# Designing a minibinder for a Vibrio hydrolase

An aspartate on a helix of the target, an alpha/beta fold hydrolase from Vibrio, stood out at this site, with a cluster of polar binder side chains gathered around it. The binder was a helical protein of 94 residues. All structures and outcomes here were computed by a predictive model rather than measured, and real binding may differ.

Target sequence: MSVTVIISPGYGDSSPDHWQTWLNETLPNSVRVEQINWLSPQRDEWIEGVQRAVESVEGPIILVGHSCGSVAITQWAQRYADSRVLGAILVAPADVDDDYAMEEIKVQRPLMLAKLPFPTVVVCSDNDIHVSVERAHYFAECWGSKAVHVLNQAGHINADNGYGSWPQMLEWIEELAKAW

Starting binder: MSKHKKLTKDEIREIVRNIVREYLGKGNPELDKLAENLAEIIIKGVENPEEELEEVLEKVEELLDKHLSKGSEIAKAELRHLVRLLMKQKEEER

The two are predicted to dock like this:
Amino acid sequence: MSVTVIISPGYGDSSPDHWQTWLNETLPNSVRVEQINWLSPQRDEWIEGVQRAVESVEGPIILVGHSCGSVAITQWAQRYADSRVLGAILVAPADVDDDYAMEEIKVQRPLMLAKLPFPTVVVCSDNDIHVSVERAHYFAECWGSKAVHVLNQAGHINADNGYGSWPQMLEWIEELAKAW
Amino acid sequence: MSKHKKLTKDEIREIVRNIVREYLGKGNPELDKLAENLAEIIIKGVENPEEELEEVLEKVEELLDKHLSKGSEIAKAELRHLVRLLMKQKEEER
């Protein structure tokens, strides 16, 4: 069985020119999570969106999230045990617990901040208005992540921040797949 | 105190431009001008000790209400978040 990458977009979905769309188009085996409401990341609904994607595939899985989509992966992992998951790459995990979080994403509270049952990599940016570097490191510590990568001036790591494609992502995915 | 990096004026302009281009559109001079106007409203609000959060939010939302779409709802949410973050940092520096 080849590895399937499950792609979990954040608030507002990912545009056609977003790195997650590029990833979906570039990978031989990938599935994009479908959420009922992209403008309200209701905690239970977004967990079930991830679960529907996981159920739609067989064989080993790697999860790749962005923003609230990264948060959804971690919350999904607390509710569901699935031994097929080789790891996850959690990009710009939105700090939904921040007192000053965007109002629209507060519905995803509370964050799941316990050790994850698979290896993870956290990626963040030093000028992201949705998650600070300090908070990203704290999340990684709680989750037991194997690495934190801090990007320079990458904003919220969207297409217009220069992330329309992201070849480095393929290397991180390969590294997680090899550790199997 | 805020956990976020203090943003320079150039960083604020870049973030506003990124939000507008990500959610409202690229390659449109009218939208580029909107982004410039939004950034200047926000920067003036941050720099002016007399200007309050709600005054800045109102100005930002008035400009965005001329561009009603699914993307404008996302852009409005993102810009409200940016304004709240910056104005909180300003208050913490008192």

That aspartate was the target's Asp160. The binder's first helix met it with Asn18, Arg21 and Glu22, joined by Lys26 from the following loop. The fourth helix lay across the target's Tyr11, Met102, Glu104, Ile129 and His130, while the N-terminal loop reached the target's stretch from Asp128 to Arg135. In each round, a script made replacements in the parent, meaning the best binder so far.

Round 1. With leucine in place of Lys5, glutamine in place of Arg21 and aspartate in place of Glu22, the design scored below the parent. Leu5 settled against the target's Asn127 and Ile129, but Gln21 lost the salt bridge to target Asp160. The shorter Asp22 gave up a hydrogen bond to the backbone of target Ala159 and brought its negative charge near Asp160, a plausible source of repulsion.

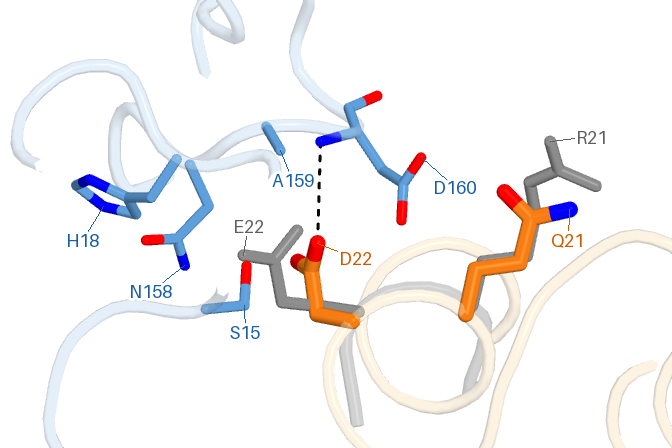
Aspartate in place of Glu22 and glutamine in place of Arg21 near target Ala159 and Asp160, with old side chains gray, new ones orange and target residues blue. Throughout, dashed lines are the polar contacts of just the one model drawn; a bond that most other predictions lack is treated as absent in the text.

Round 2. Glutamate in place of Ala77 and histidine in place of Arg80, both on the fourth helix, scored far below the parent. Ala77 had nestled against the target's Tyr11, Met102 and Glu104, and Arg80 had formed a salt bridge with Glu104. That acid now lost its positive partner and gained a negative neighbor, probably a costly exchange.

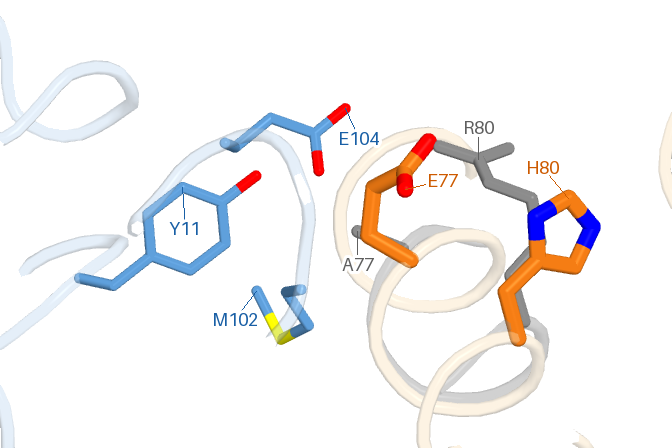
Glutamate in place of Ala77 and histidine in place of Arg80, with target Tyr11, Met102 and Glu104.

Round 3. Arginine in place of Lys3, leucine in place of Glu22 and asparagine in place of Lys88 left the design far below the parent. Positions 3 and 88 kept their partners. Leucine's side chain cannot form hydrogen bonds, and losing those to the backbone of target Ala159 and Asp160 seemed the likeliest cost.

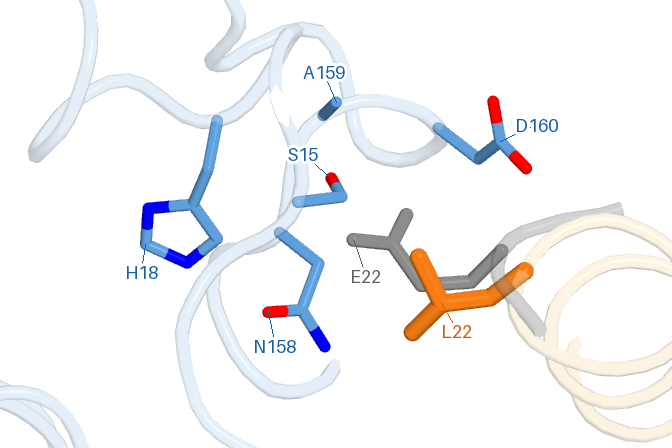
Leucine in place of Glu22, with target Asn158, Ala159 and Asp160.

Round 4. The first helix took tryptophan in place of Arg21, arginine in place of Glu22 and glutamine in place of Tyr23, and the result scored far below the parent. Arg22 took over the salt bridge to target Asp160. That apparently could not offset the loss of Glu22's hydrogen bonds to the target backbone and Tyr23's to target Asn158.

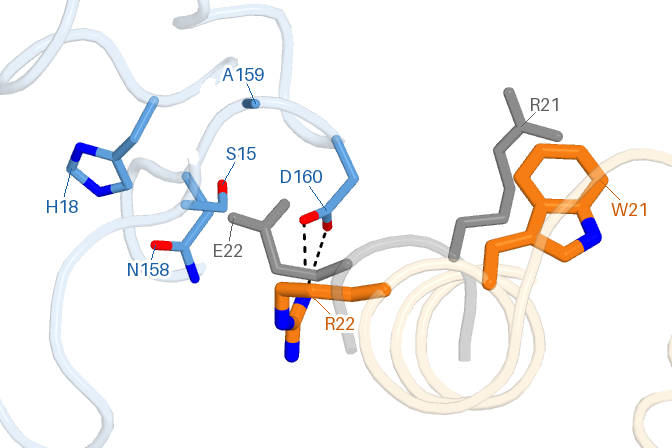
Arginine in place of Glu22 and tryptophan in place of Arg21, with target Asn158, Ala159 and Asp160.

Round 5. Phenylalanine in place of Glu11, alanine in place of Arg21 and valine in place of Ile74 scored below the parent. The first helix lost a hydrogen bond to target Gln153 and its salt bridge to target Asp160. On the fourth helix, the smaller valine still reached the target's Tyr11 but no longer its Gly12 or Leu39. Any of these losses could have contributed.

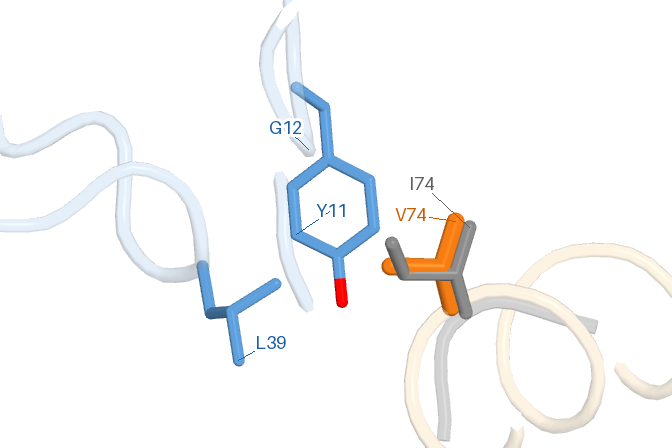
Valine in place of Ile74, with target Tyr11, Gly12 and Leu39.

Round 6. A design with leucine in place of Ile74 and arginine in place of Glu78 fell far below the parent. Leucine, branched differently, lost touch with target Gly12. Arginine kept a hydrogen bond to target His130 while adding bulk and reversing the charge. The binder's His4 also lost much of its contact, suggesting that the disturbance spread.

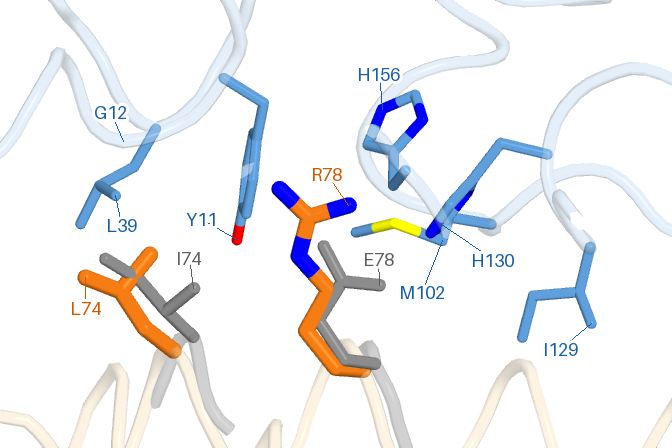
Leucine in place of Ile74 and arginine in place of Glu78, with target Tyr11, Gly12, Leu39 and His130.

Round 7. Glutamate in place of Lys26, tyrosine in place of Glu73 and arginine in place of Glu78 together scored far below the parent. Tyr73 gained contact with target Leu39, and Arg78 again bonded to target His130. Position 26, however, traded a salt bridge with the target's Asp17 for likely repulsion from both that residue and Asp160.

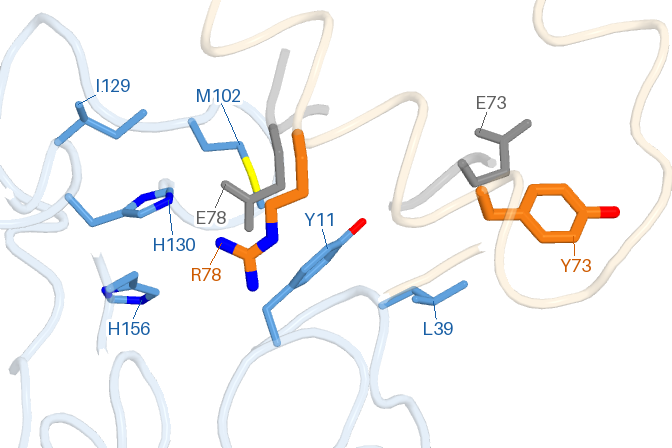
Arginine in place of Glu78 and tyrosine in place of Glu73, with target Tyr11, Leu39 and His130.

Round 8. With lysine in place of His4, valine in place of Leu7 and aspartate in place of Glu73, the binder scored below the parent. His4 had hydrogen-bonded to the backbone of target Asp128 and rested against the neighboring Ile129, Val131 and Ser132. The flexible lysine found no lasting partner. This probably mattered most, since the other two positions had only grazed the target.

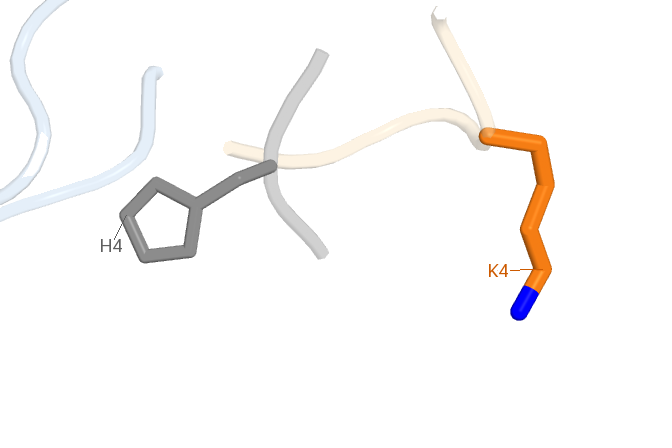
Lysine in place of His4, with the old binder laid onto the new pose.

Round 9. Arginine in place of Lys5 and glutamine in place of Glu11 scored about level with the parent, which was retained. Position 5 lost only glancing contacts, and the hydrogen bond from position 11 to target Gln153 faded to a light touch. That bond therefore seemed dispensable.

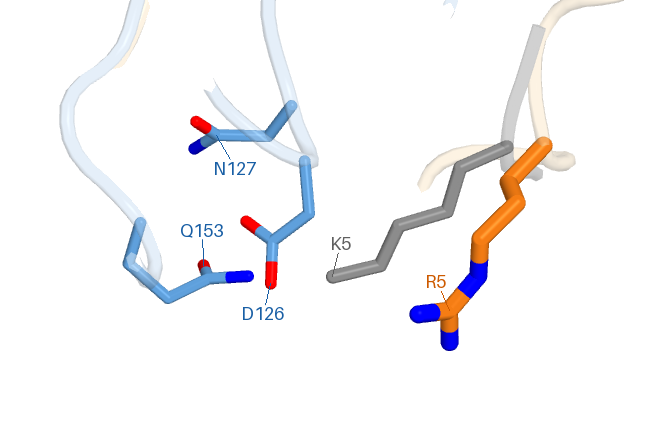
Arginine in place of Lys5, with target Asp126, Asn127 and Gln153.

Round 10. Proline in place of Lys5, histidine in place of Arg17 and valine in place of Glu22 put the design far below the parent. The first two positions had been marginal to the interface. Val22 leaned on target Asp160 without glutamate's hydrogen bonds, and the binder's Asn18 lost bonds to target Asp160 and Asn161, hinting that these polar contacts supported one another.

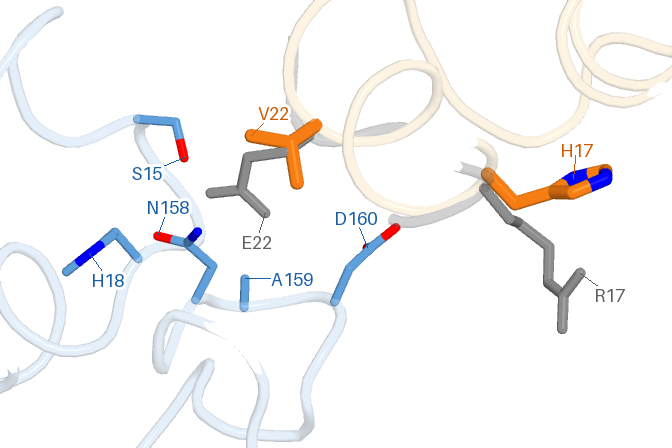
Valine in place of Glu22 and histidine in place of Arg17, with target Asn158, Ala159 and Asp160.

Round 11. The fourth helix received valine in place of Ala77 and glutamine in place of Lys88, and the design scored below the parent. Both positions kept their partners, so local contacts did not explain the drop. The bulkier valine may have nudged the binder, whose Ile15 left target Ile129 and whose Asn18 lost hydrogen bonds.

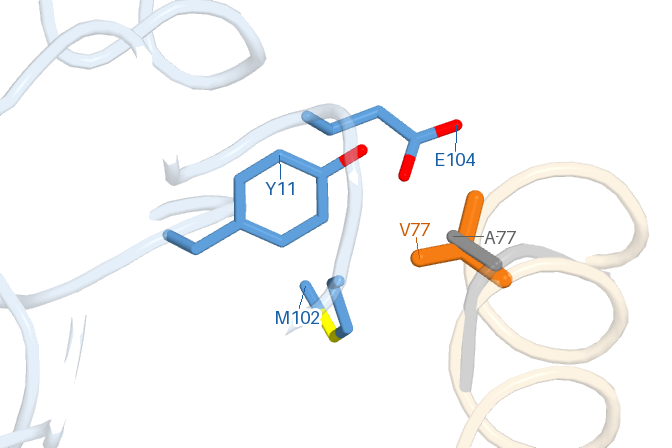
Valine in place of Ala77, with target Tyr11, Met102 and Glu104.

Round 12. Serine in place of Met1, histidine in place of Lys3 and lysine in place of Glu62 scored above the parent. His3 kept the contact with target Arg135 and added one with the adjacent Glu134, while Ser1 newly brushed the target's Asp98 and Tyr100. Position 62, on the third helix, stayed clear of the target. A better-seated N-terminal loop may have helped, though no replacement was tested alone. All three were carried forward.

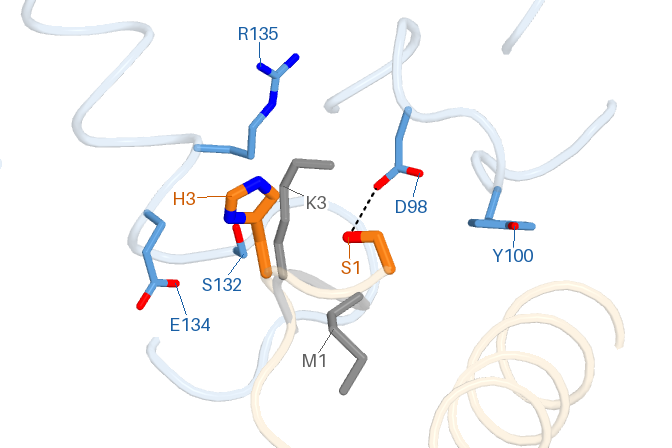
Histidine in place of Lys3 and serine in place of Met1, with target Asp98, Tyr100, Glu134 and Arg135.

Round 13. Arginine in place of Lys5, isoleucine in place of Arg21 and tyrosine in place of Leu82 landed far below the new parent. Arg5 made no lasting contact, and Ile21 touched target Asp160 without pairing with its charge. Tyr82 still met target Ile129, but its larger ring may have crowded a spot where the binder's His4 lost contact.

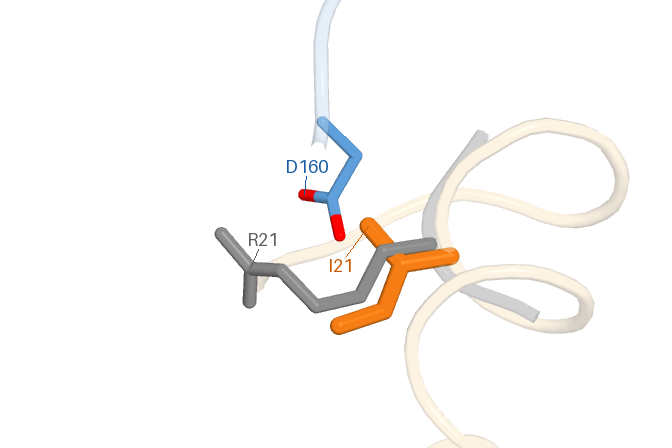
Isoleucine in place of Arg21, with target Asp160.

Round 14. With isoleucine in place of Glu51 and lysine in place of Leu68, the design scored above the parent. Both sat in loops with no lasting target contact before or after, so the interface offered no direct explanation. An effect on the binder's own fold or overall charge was possible. This design became the parent.

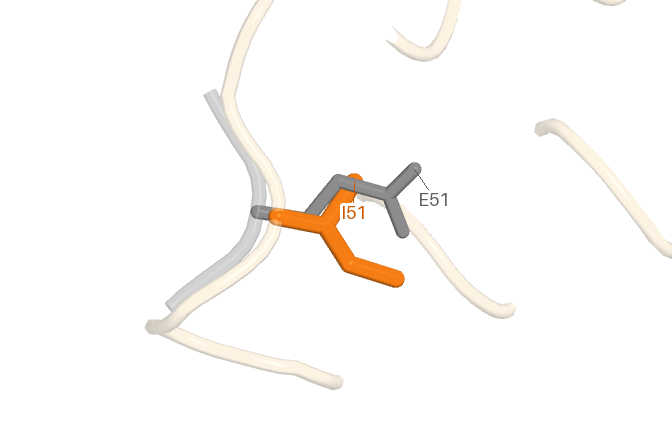
Isoleucine in place of the binder's Glu51.

Round 15. Serine in place of Asn18 and tyrosine in place of Lys70 scored about even with the parent and were not kept. Serine preserved hydrogen bonds to target Asp160 and Asn161, though not the one to Asp160's backbone. Tyr70 reached from a loop to the target's Gly12 and Leu39, hydrogen-bonding to the glycine's backbone, yet the added contact brought no net gain.

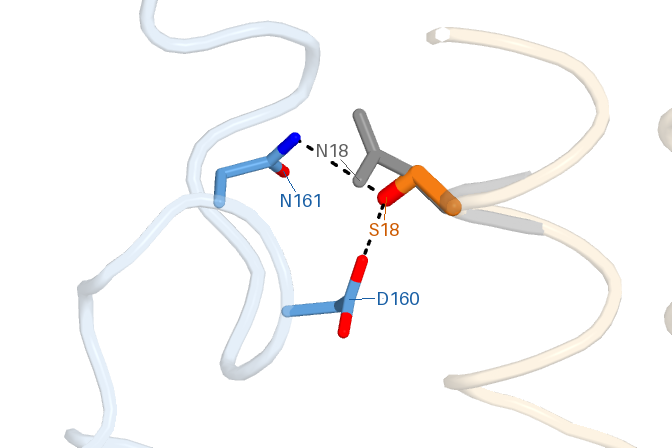
Serine in place of Asn18, with target Asp160 and Asn161.

Round 16. Pairing serine in place of Asn18 with proline in place of Lys66 gave a roughly level score, and the parent stayed. Position 66, on the third helix, remained off the interface. Serine's hydroxyl again seemed an adequate substitute for asparagine's amide beside target Asp160 and Asn161.

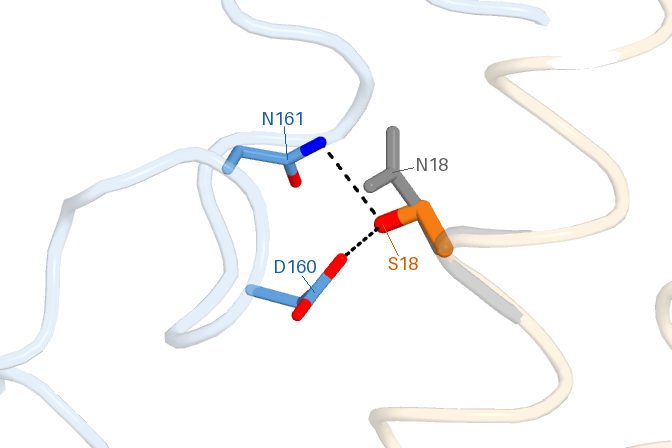
Serine in place of Asn18, beside target Asp160 and Asn161.

Round 17. Valine in place of His3, isoleucine in place of Glu22 and glutamine in place of Glu92 scored far below the parent. Val3 lost the hydrogen bond that His3 by then made to target Glu134, along with the contact to Arg135 next door. Ile22 lay against target Asn158 and Asp160 but made no hydrogen bonds to the backbone there. Both changes plausibly hurt, whereas position 92 lay outside the interface.

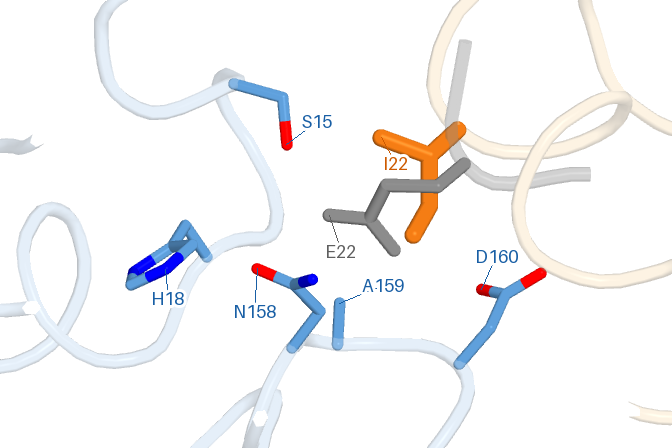
Isoleucine in place of Glu22, with target Asn158, Ala159 and Asp160.

Round 18. Serine in place of Asn18, valine in place of Ile41 and aspartate in place of Asn48 scored on a par with the parent and were not carried forward. Ser18 once more bonded to target Asp160 and Asn161. Neither position 41, on the second helix, nor position 48, in a loop, engaged the target.

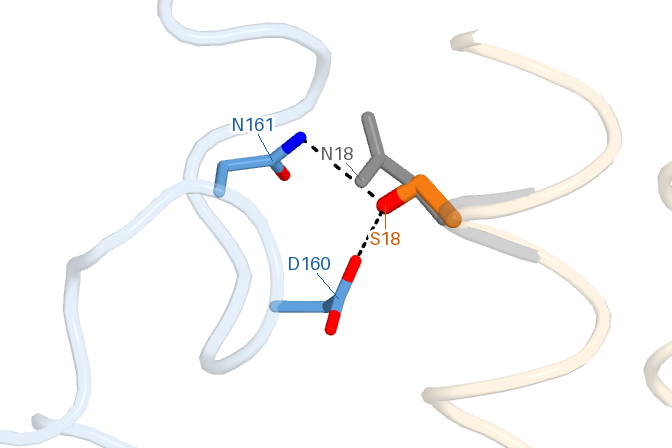
Serine in place of Asn18, near target Asp160 and Asn161.

The best design was the one from round 14. It carried Ser1, His3, Ile51, Lys62 and Lys68, scored far above the starting binder, and had a confidently predicted interface.

Final binder: SSHHKKLTKDEIREIVRNIVREYLGKGNPELDKLAENLAEIIIKGVENPEIELEEVLEKVEKLLDKHKSKGSEIAKAELRHLVRLLMKQKEEER

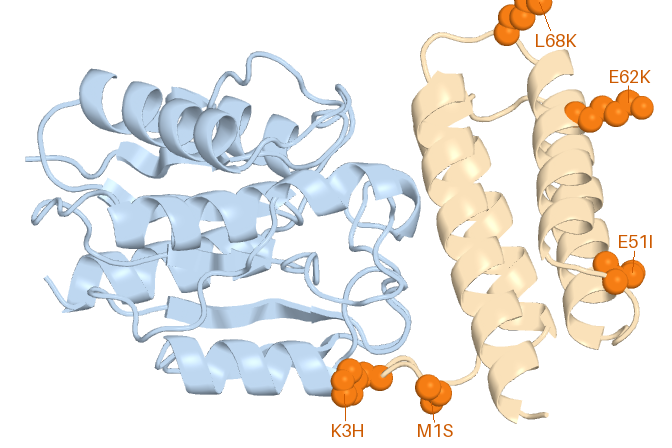
The final complex, with the target pale blue, the binder pale orange and side chains that differ from the start as orange spheres.

Around the target's Asp160, the predictions favored a polar face. Glu22 hydrogen-bonded to the target backbone, and every design with a shorter, hydrophobic or positive side chain there scored lower. So did every design that gave up Arg21 and its salt bridge, although neither position was changed alone. Position 18 accepted asparagine or serine, both small hydrogen-bonding residues. Tyr23 bonded to target Asn158, and a positive Lys26 suited target Asp17.

Along the fourth helix, the favored arrangement combined close fit with matched charge: isoleucine at 74, a small alanine at 77, glutamate at 78 for target His130 and arginine at 80 for target Glu104. The binder's His81, Leu82 and Leu85 gathered around target Ile129, with His81 also hydrogen-bonding to the target backbone, though positions 81 and 85 were never varied. In the N-terminal loop, the predictions preferred histidines at 3 and 4.

The changes to avoid, as far as these combined replacements could show, were new acids facing the target's Asp17 or Glu104, extra bulk at binder positions 77, 78 and 82, and nonpolar side chains in place of the charged pair at 21 and 22. Predicted binding improved only in rounds that left the two contacting helices intact and changed residues outside them.